# Mutations in a nanobody against a bacterial nucleotidyl transferase domain protein

The nanobody covered a surface where a loop ran into a helix, beside several strand residues and a second short loop. This surface belonged to a bacterial polymerase nucleotidyl transferase domain-containing protein. All structures and binding effects described here were computed and would need testing by experiment.

Target sequence: MIAQKSDKTGYTKPSQTENMLHLSTVPHQAIEAFCRKHHVRRLSLFGSAARGELRPESDVDVLVEFQAEARVGFLELSRMQRELTEIFHRPVDLVPRAGLKPAIREQILEEEVVLYAA

Starting nanobody: EVQLVESGGGLVQPGGSLTLSCAASGFEFIVPEMAWYRQAPGKKRELVAGISRKGEGFYMDSVKGRFTISRDNAKNSVYLQMNSLRAEDTAVYYCAARQDDDEGRSYFTFYWGQGTLVTVSS

The two are predicted to dock like this:
């Protein structure tokens, strides 16, 4: 199994199915460009994706925290969700940190997997 | 004491019309943006339409041409006129509002109503 990694120039691009199953293939450069474009301070996975339990057909739960000067409305939030869906190649459920109820906020923040932090 | 209260949901036949209303109370300022979301059984809550303080509306593709959003700033209320309703429009509809906390701090607060059920069925 391991013997097949010697030639990196022939690296097979992840398929959409593999990309949805393996978070290590998340394109960091695309995430960084997205976060800078939308004034994001912190972008994280939570839920099944953060716990390593993501199924091929499941949505990816993403938590977003905005920079102090950001004024993100519902339209921009919807565009961000669509852009992240394109980046992850699967549906994304984008949740603003300010929208978390206090009762579950601590639990989500303990399990989160950070993708970007400014 | 912040509240968003939806009303106007009900049972309607395919092709029919319904108007949803949402009244926002407990806010110290005019809410800068309001929106409607919906959640069908077994699906995630999704944005339907939104509207700015100035009354500029936007719509998701699934409802364009059939739904119209409007607001009355004097009443801090938003409305969703739904025409040509289809079975696929069956969902709990939620009103949402965005409010800046104050002075441009590093976070926004989003508020949600309790939802109003719309059922489109023969």
């Amino acid at each position: 199994m391991i013997a097949q990694k010697s030639d990196k120039t022939g690296y097979t691009k992840p398929s959409q199915t593999e990309n949805m199953l393996h978070l290590s293939t998340v394109p960091h450069q695309a995430i960084e460009a997205f976060c800078r474009k939308h004034h994001v301070r912190r972008l994280s996975l939570f839920g099944s994706a953060a716990r390593g339990e993501l199924r091929p057909e499941s949505d990816v739960d993403v938590l977003v925290e905005f920079q102090a000067e950001a004024r993100v409305g519902f339209l921009e939030l919807s565009r961000m969700q669509r852009e992240l869906t394109e980046i992850f190649h699967r549906p994304v459920d984008l949740v603003p940190r300010a929208g978390l109820k206090p009762a579950i906020r601590e639990q989500i923040l303990e399990e989160e997997v950070v993708l970007y932090a400014a | 004491e912040v509240q968003l209260v939806e009303s106007g949901g009900g049972l309607v036949q395919p092709g029919g019309s319904l108007t949803l209303s949402c009244a926002a109370s407990g806010f110290e300022f005019i809410v800068p943006e309001m929106a409607w979301y919906r959640q069908a059984p077994g699906k995630k809550r999704e944005l339907v339409a939104g509207i700015s303080r100035k009354g500029e509306g936007f719509y998701m593709d699934s409802v364009k041409g059939r739904f119209t959003i409007s607001r009355d700033n004097a009443k801090n209320s938003v409305y969703l006129q739904m025409n040509s309703l289809r079975a696929e429009d069956t969902a709990v509809y939620y009103c949402a509002a965005r409010q800046d906390d104050d002075e441009g701090r590093s976070y926004f607060t989003f508020y949600w109503g309790q939802g109003t059920l719309v059922t489109v069925s023969s």

Numbering ran sequentially along each chain rather than by an antibody scheme. In the starting model, target F74, at the beginning of the helix, was surrounded by binder E33, A35, Y37, L47, F58, A96, R98 and F110. Binder S106 and F108, in CDR3, lay along the preceding loop. Each step mutated the baseline, the best binder so far, and was compared with it.

## Step 1: S106->P and F110->P

In the S106->P, F110->P variant, the binder's predicted hold on the target was about the same. Position 106 traded packing on target A68 for a light touch on A70 and R71, while position 110 lost target F74, L77 and P96. Binder F108 gained target G73 and F74, perhaps compensating. The starting design remained the baseline.

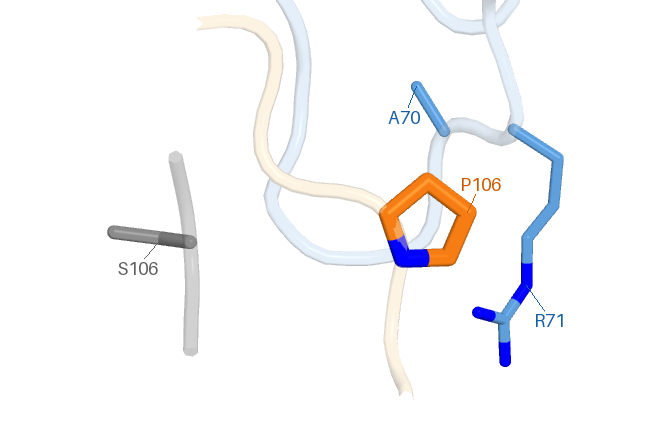
S106->P near target A70 and R71, with the old binder laid onto the new pose, the old side chain gray, the new one orange and target residues blue. Each close-up shows one of several predicted models, with close polar atoms joined by dashes; the discussion ignores those that don't recur across predictions.

## Step 2: F58->K and D100->L

Predicted binding after F58->K and D100->L was greatly reduced, and both were discarded. Binder F58, in CDR2, had rested on target F74 and L75, whereas D100, in CDR3, had only grazed target R71. The variant could not be placed reliably. A charge beside hydrophobic residues may have been costly, but neither mutation was isolated.

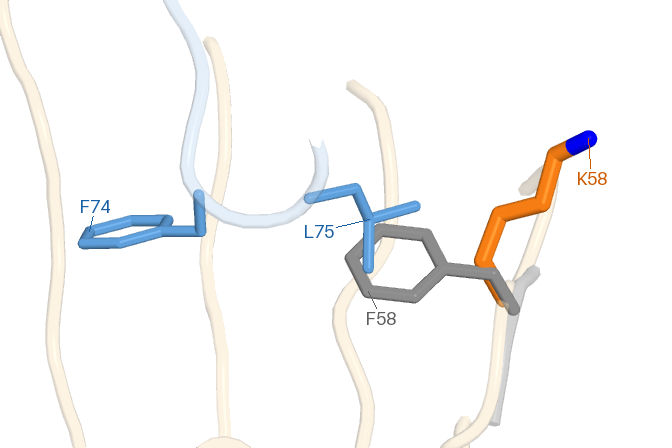
F58->K with target F74 and L75.

## Step 3: F58->P and T109->L

For the F58->P, T109->L variant, computed binding strength shrank sharply, and the baseline stood. No dependable pose emerged. Proline may have distorted CDR2 as well as removing the ring from target F74 and L75, although the change at binder T109, which had brushed target A98, could also have contributed.

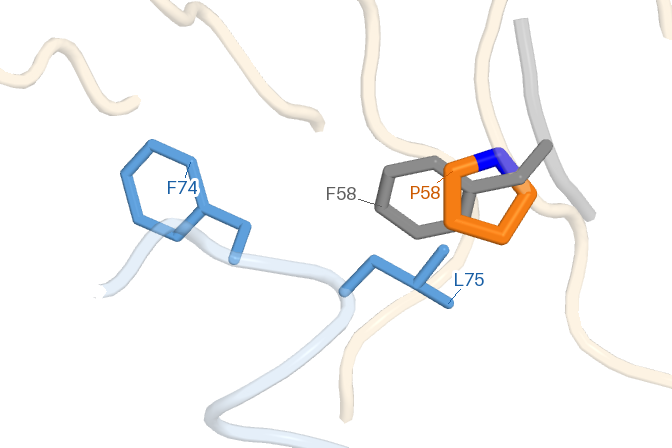
F58->P laid onto the earlier pose, with target F74 and L75.

## Step 4: E33->F and A96->V

With E33->F and A96->V, the binder's modelled hold was far weaker, and the pair was dropped. Both original residues had touched target F74, and binder E33, in CDR1, had hydrogen-bonded to its backbone. A phenylalanine side chain cannot make that bond, and valine might have crowded the target ring. The variant's pose was too uncertain to check either idea.

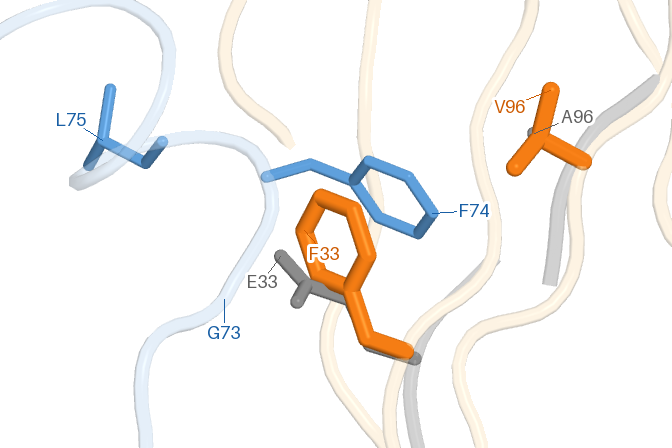
E33->F and A96->V laid onto the earlier pose, with target G73, F74 and L75.

## Step 5: A35->F and D100->E

Binding after A35->F and D100->E was predicted to fall steeply, so neither was kept. Binder A35, in CDR1, had set its methyl group against target F74, and the variant had no trustworthy placement. Because glutamate preserved the charge near target R71, crowding at binder position 35 seemed the likelier cause.

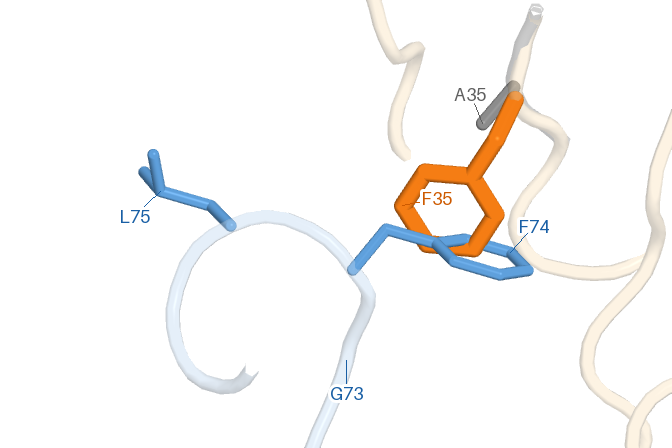
A35->F laid onto the earlier pose, with target G73, F74 and L75.

## Step 6: A35->I and D100->Q

For the A35->I, D100->Q variant, expected binding strength dropped heavily, and the baseline was retained. The binding geometry was again unresolved. Even isoleucine may have taken up room needed by target F74, though the loss of negative charge near target R71 confounded that reading.

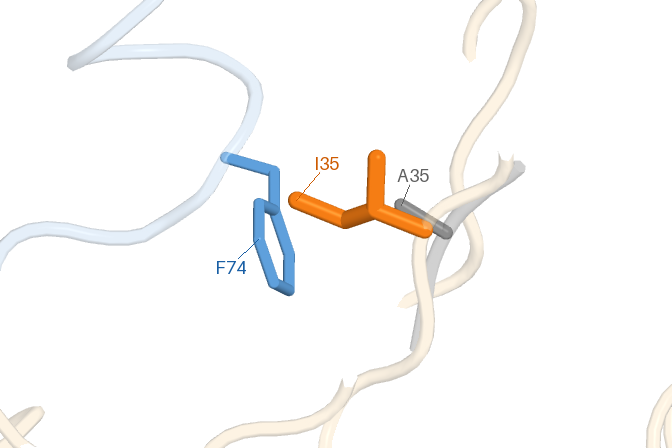
A35->I laid onto the earlier pose, with target F74.

## Step 7: F58->M, R98->V and T109->M

In the F58->M, R98->V, T109->M variant, the predicted hold was essentially unchanged, and the set was not adopted. Binder M58 kept target L75, lost F74 and reached S78 and R79. Binder V98 still met target F74 but lacked arginine's hydrogen bond to the target V72 backbone, and M109 made no lasting contact. A flexible hydrophobic side chain thus appeared acceptable at position 58.

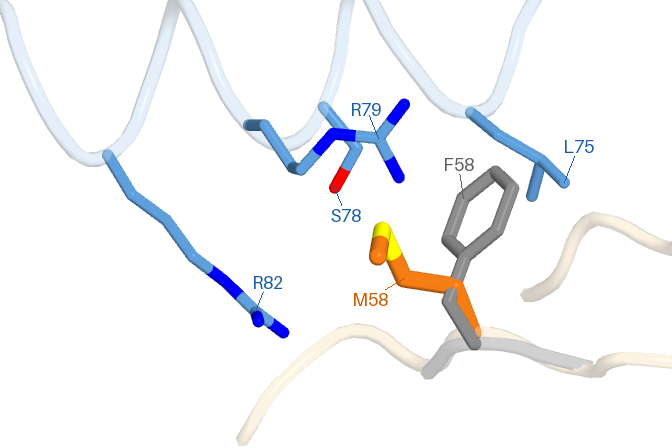
F58->M with target L75, S78, R79 and R82, the old binder laid onto the new pose.

## Step 8: R98->L

Computed binding after R98->L was about level, leaving the baseline in place. Leucine preserved this CDR3 position's packing against target G73 and F74 but gave up the hydrogen bond to target V72. Binder S106 gained a backbone hydrogen bond with target A68. Arginine's charged tip therefore seemed dispensable.

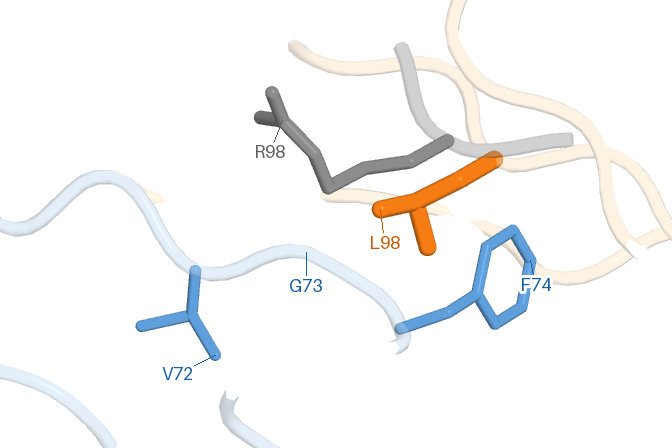
R98->L with target V72, G73 and F74.

## Step 9: A35->W, R98->M and F108->V

For the A35->W, R98->M, F108->V variant, predicted binding strength shrank greatly, and all were rejected. No credible complex was obtained. Binder A35 and R98 had bordered target F74, and F108 had covered target F66, A70, R71 and V72. Tryptophan's bulk in place of alanine was a plausible but unisolated cause.

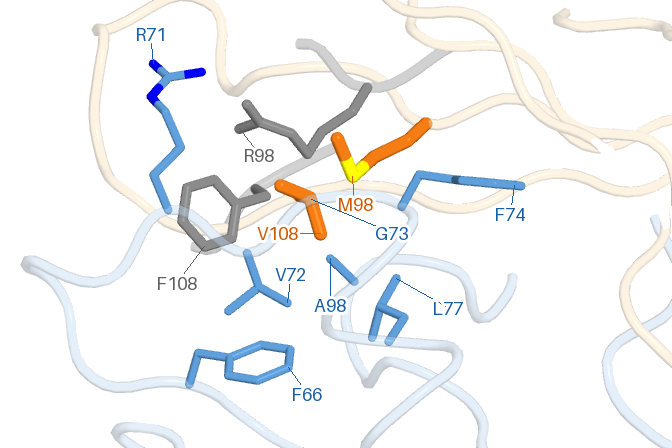
R98->M and F108->V with target residues including F66, R71, V72 and F74.

## Step 10: F108->T and T109->Y

In the F108->T, T109->Y variant, the binder's predicted hold was stronger, and this became the baseline. Binder T108 only skimmed the target loop that phenylalanine had covered, but Y109 lay against target A98 and G99, where threonine had scarcely reached A98. An aromatic ring can fit closely over such small residues, which may have outweighed the lost packing. Elsewhere, binder L47 gained target S78, F110 gained target V72, and F58 left target F74.

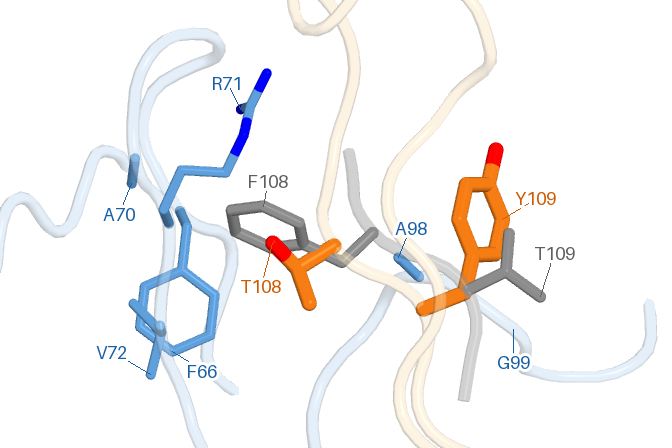
F108->T and T109->Y with target F66, A70, R71, V72, A98 and G99.

## Step 11: A96->F

Modelled binding after A96->F was severely reduced, so alanine stayed. Binder A96, at the base of CDR3, had touched target F74, and the variant found no convincing pose. The added ring probably competed for the space that the target's own ring occupied.

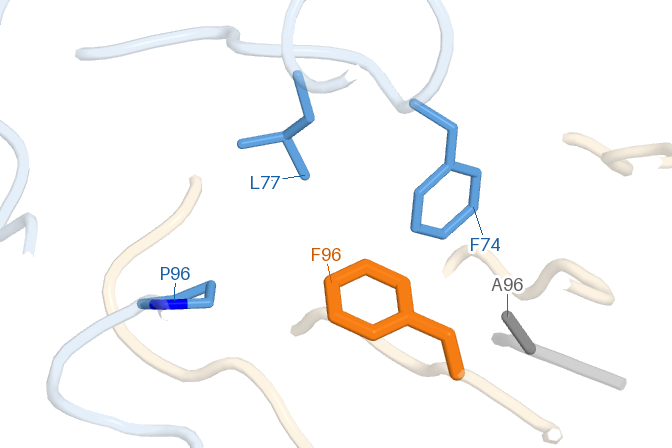
A96->F with target F74, L77 and P96.

## Step 12: R105->G

For the R105->G variant, computed binding strength persisted, and the baseline did not change. Binder R105, in CDR3, had made only glancing contact with target A68, and glycine was similarly peripheral to target A68, E69 and R71. Binder L47 picked up target L75 without evident benefit.

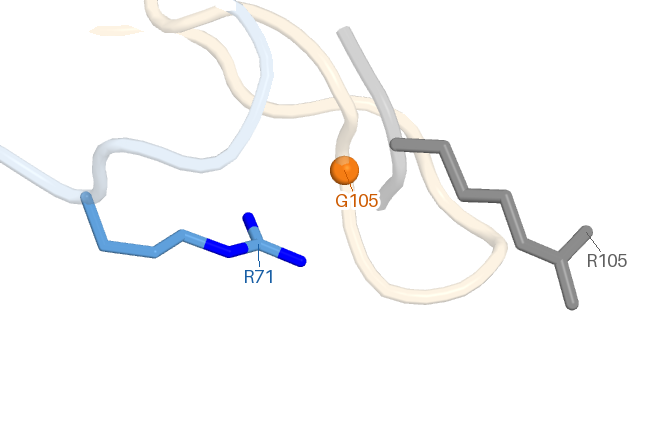
R105->G with target R71, the old binder laid onto the new pose.

## Step 13: F58->D, G104->T and Y107->F

With F58->D, G104->T and Y107->F, the expected hold was much weaker, and none was carried forward. Binder F58 had leaned on target L75, G104 had lacked a stable contact, and Y107 had brushed target R41, F66, A68 and A98. The new pose was uncertain. A carboxylate facing leucine was one possible cause, and altered CDR3 shape after losing glycine was another.

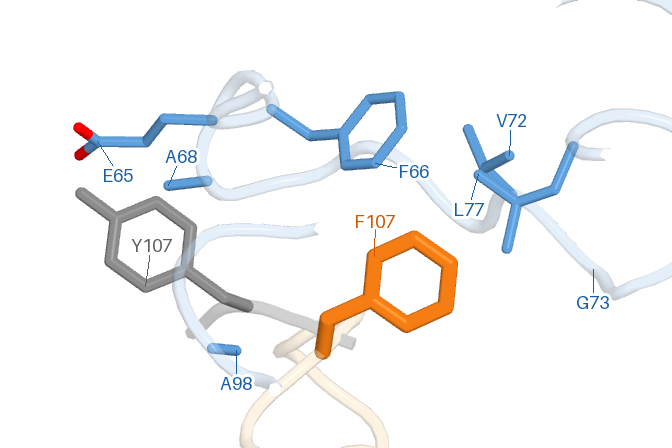
Y107->F with target residues including E65, F66, A68 and A98.

## Step 14: R98->Q

Predicted binding after R98->Q was roughly unchanged, and the mutation was set aside. In this baseline, binder R98 had lain against target G73 and F74. Glutamine kept the F74 contact and hydrogen-bonded to the target V72 backbone, again suggesting that this bond mattered little.

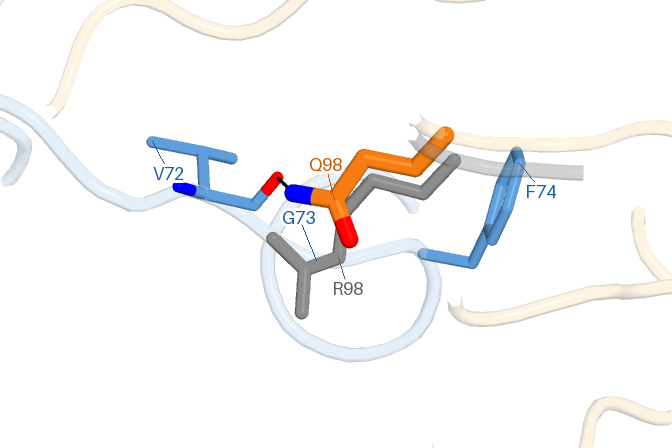
R98->Q with target V72, G73 and F74.

## Step 15: D100->F, Y109->P and F110->K

For the D100->F, Y109->P, F110->K variant, modelled binding strength fell far below the baseline, which was kept. The mutations removed an acid beside target R71 and the ring over target A98 and G99, and put a charge where binder F110 had met target V72, F74, L77 and P96. Any of these could have hurt, and there was no reliable structure to distinguish them.

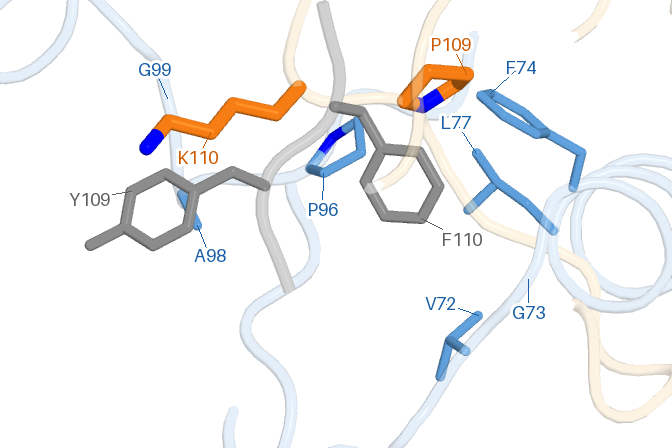
F110->K and Y109->P laid onto the earlier pose, with target residues including F74, L77, P96, A98 and G99.

## Step 16: R105->D

In the R105->D variant, the binder's computed hold was stronger, and the mutation joined the baseline. Aspartate, like arginine, merely grazed target A68, so its own contacts did not explain the gain. However, binder Y107 formed a backbone hydrogen bond with target A68, and T108 bonded to the target V72 backbone, suggesting a better-seated CDR3. Binder L47 also reached target L75, as it had with glycine at 105 to no advantage.

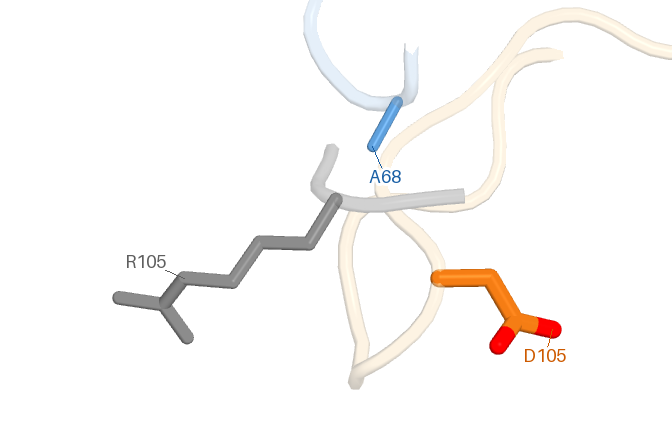
R105->D with target A68.

## Step 17: E33->Q

Binding after E33->Q was predicted to be greatly reduced, and glutamate was retained. Binder E33 had touched target F74 and hydrogen-bonded to its backbone, whereas the variant could not be positioned with confidence. Since glutamine is similar in size, charge probably mattered: exposed backbone NH groups at the start of a helix favor a carboxylate.

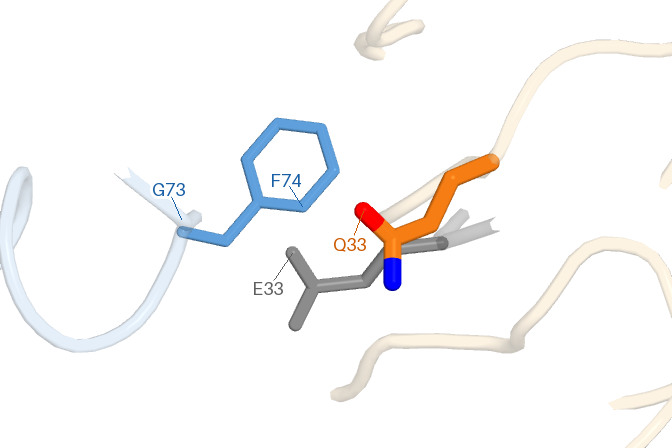
E33->Q with target G73 and F74.

## Step 18: R98->L, S106->G and Y107->Q

For the R98->L, S106->G, Y107->Q variant, predicted binding strength grew, and all were adopted. Binder L98 added target G73 to the existing F74 contact. Binder G106 replaced a faint touch on target A68 with a backbone hydrogen bond to E69, and Q107 bonded to the target F66 backbone in place of tyrosine's bond to A68.

Binder R53 also engaged the target R71 backbone despite their like charges, while T108 and F110 lost target V72 and K44 lost target Q81. Glycine's flexibility may have helped CDR3 follow the target loop, but no single mutation could be credited.

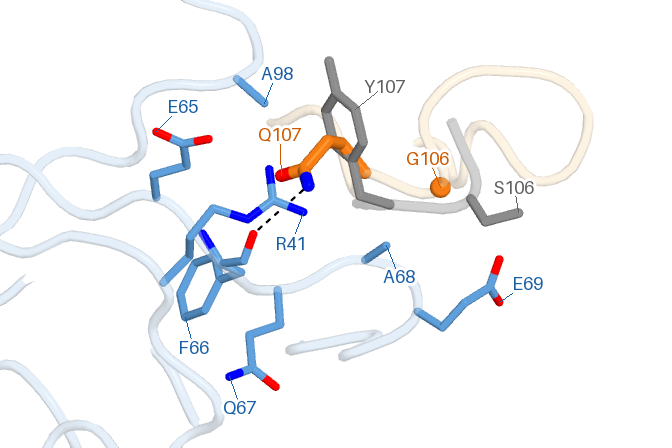
Y107->Q and S106->G with target residues including F66, Q67, A68 and E69.

## The final design

The design from step 18 was the best overall and was predicted to bind far better than the start. It carried R98->L, R105->D, S106->G, Y107->Q, F108->T and T109->Y.

Final nanobody: EVQLVESGGGLVQPGGSLTLSCAASGFEFIVPEMAWYRQAPGKKRELVAGISRKGEGFYMDSVKGRFTISRDNAKNSVYLQMNSLRAEDTAVYYCAALQDDDEGDGQTYFYWGQGTLVTVSS

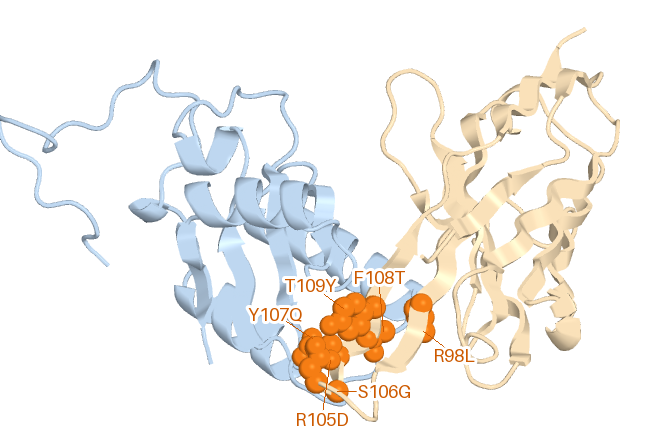
The final complex, with the target pale blue, the binder pale orange and side chains that differ from the start as orange spheres.

## What the target wanted from a binder

The predictions favored a pocket for target F74, with small alanines at binder positions 35 and 96, hydrophobic walls from Y37, L47, L98 and F110, and an acidic E33 bonding to the target backbone. Binder position 58 suited phenylalanine or methionine against target L75. Position 98 accepted varied side chains, and the ring at 110 was dispensable in one variant where F108 reached target F74.

The predicted gains came from CDR3 combinations and one single mutation: tyrosine at 109 over target A98 and G99 paired with threonine at 108, aspartate at 105 alone, and L98 together with G106 and Q107, which bonded to the target backbone. Binder D100 and D102 formed salt bridges with target R71 in the final model, though their value was never isolated.

The clearest changes to avoid were removing the charge at binder position 33 and placing a large ring at 96. Bulk at 35, charge or proline at 58, and lysine at 110 with proline at 109 also accompanied large predicted losses, although always alongside other mutations.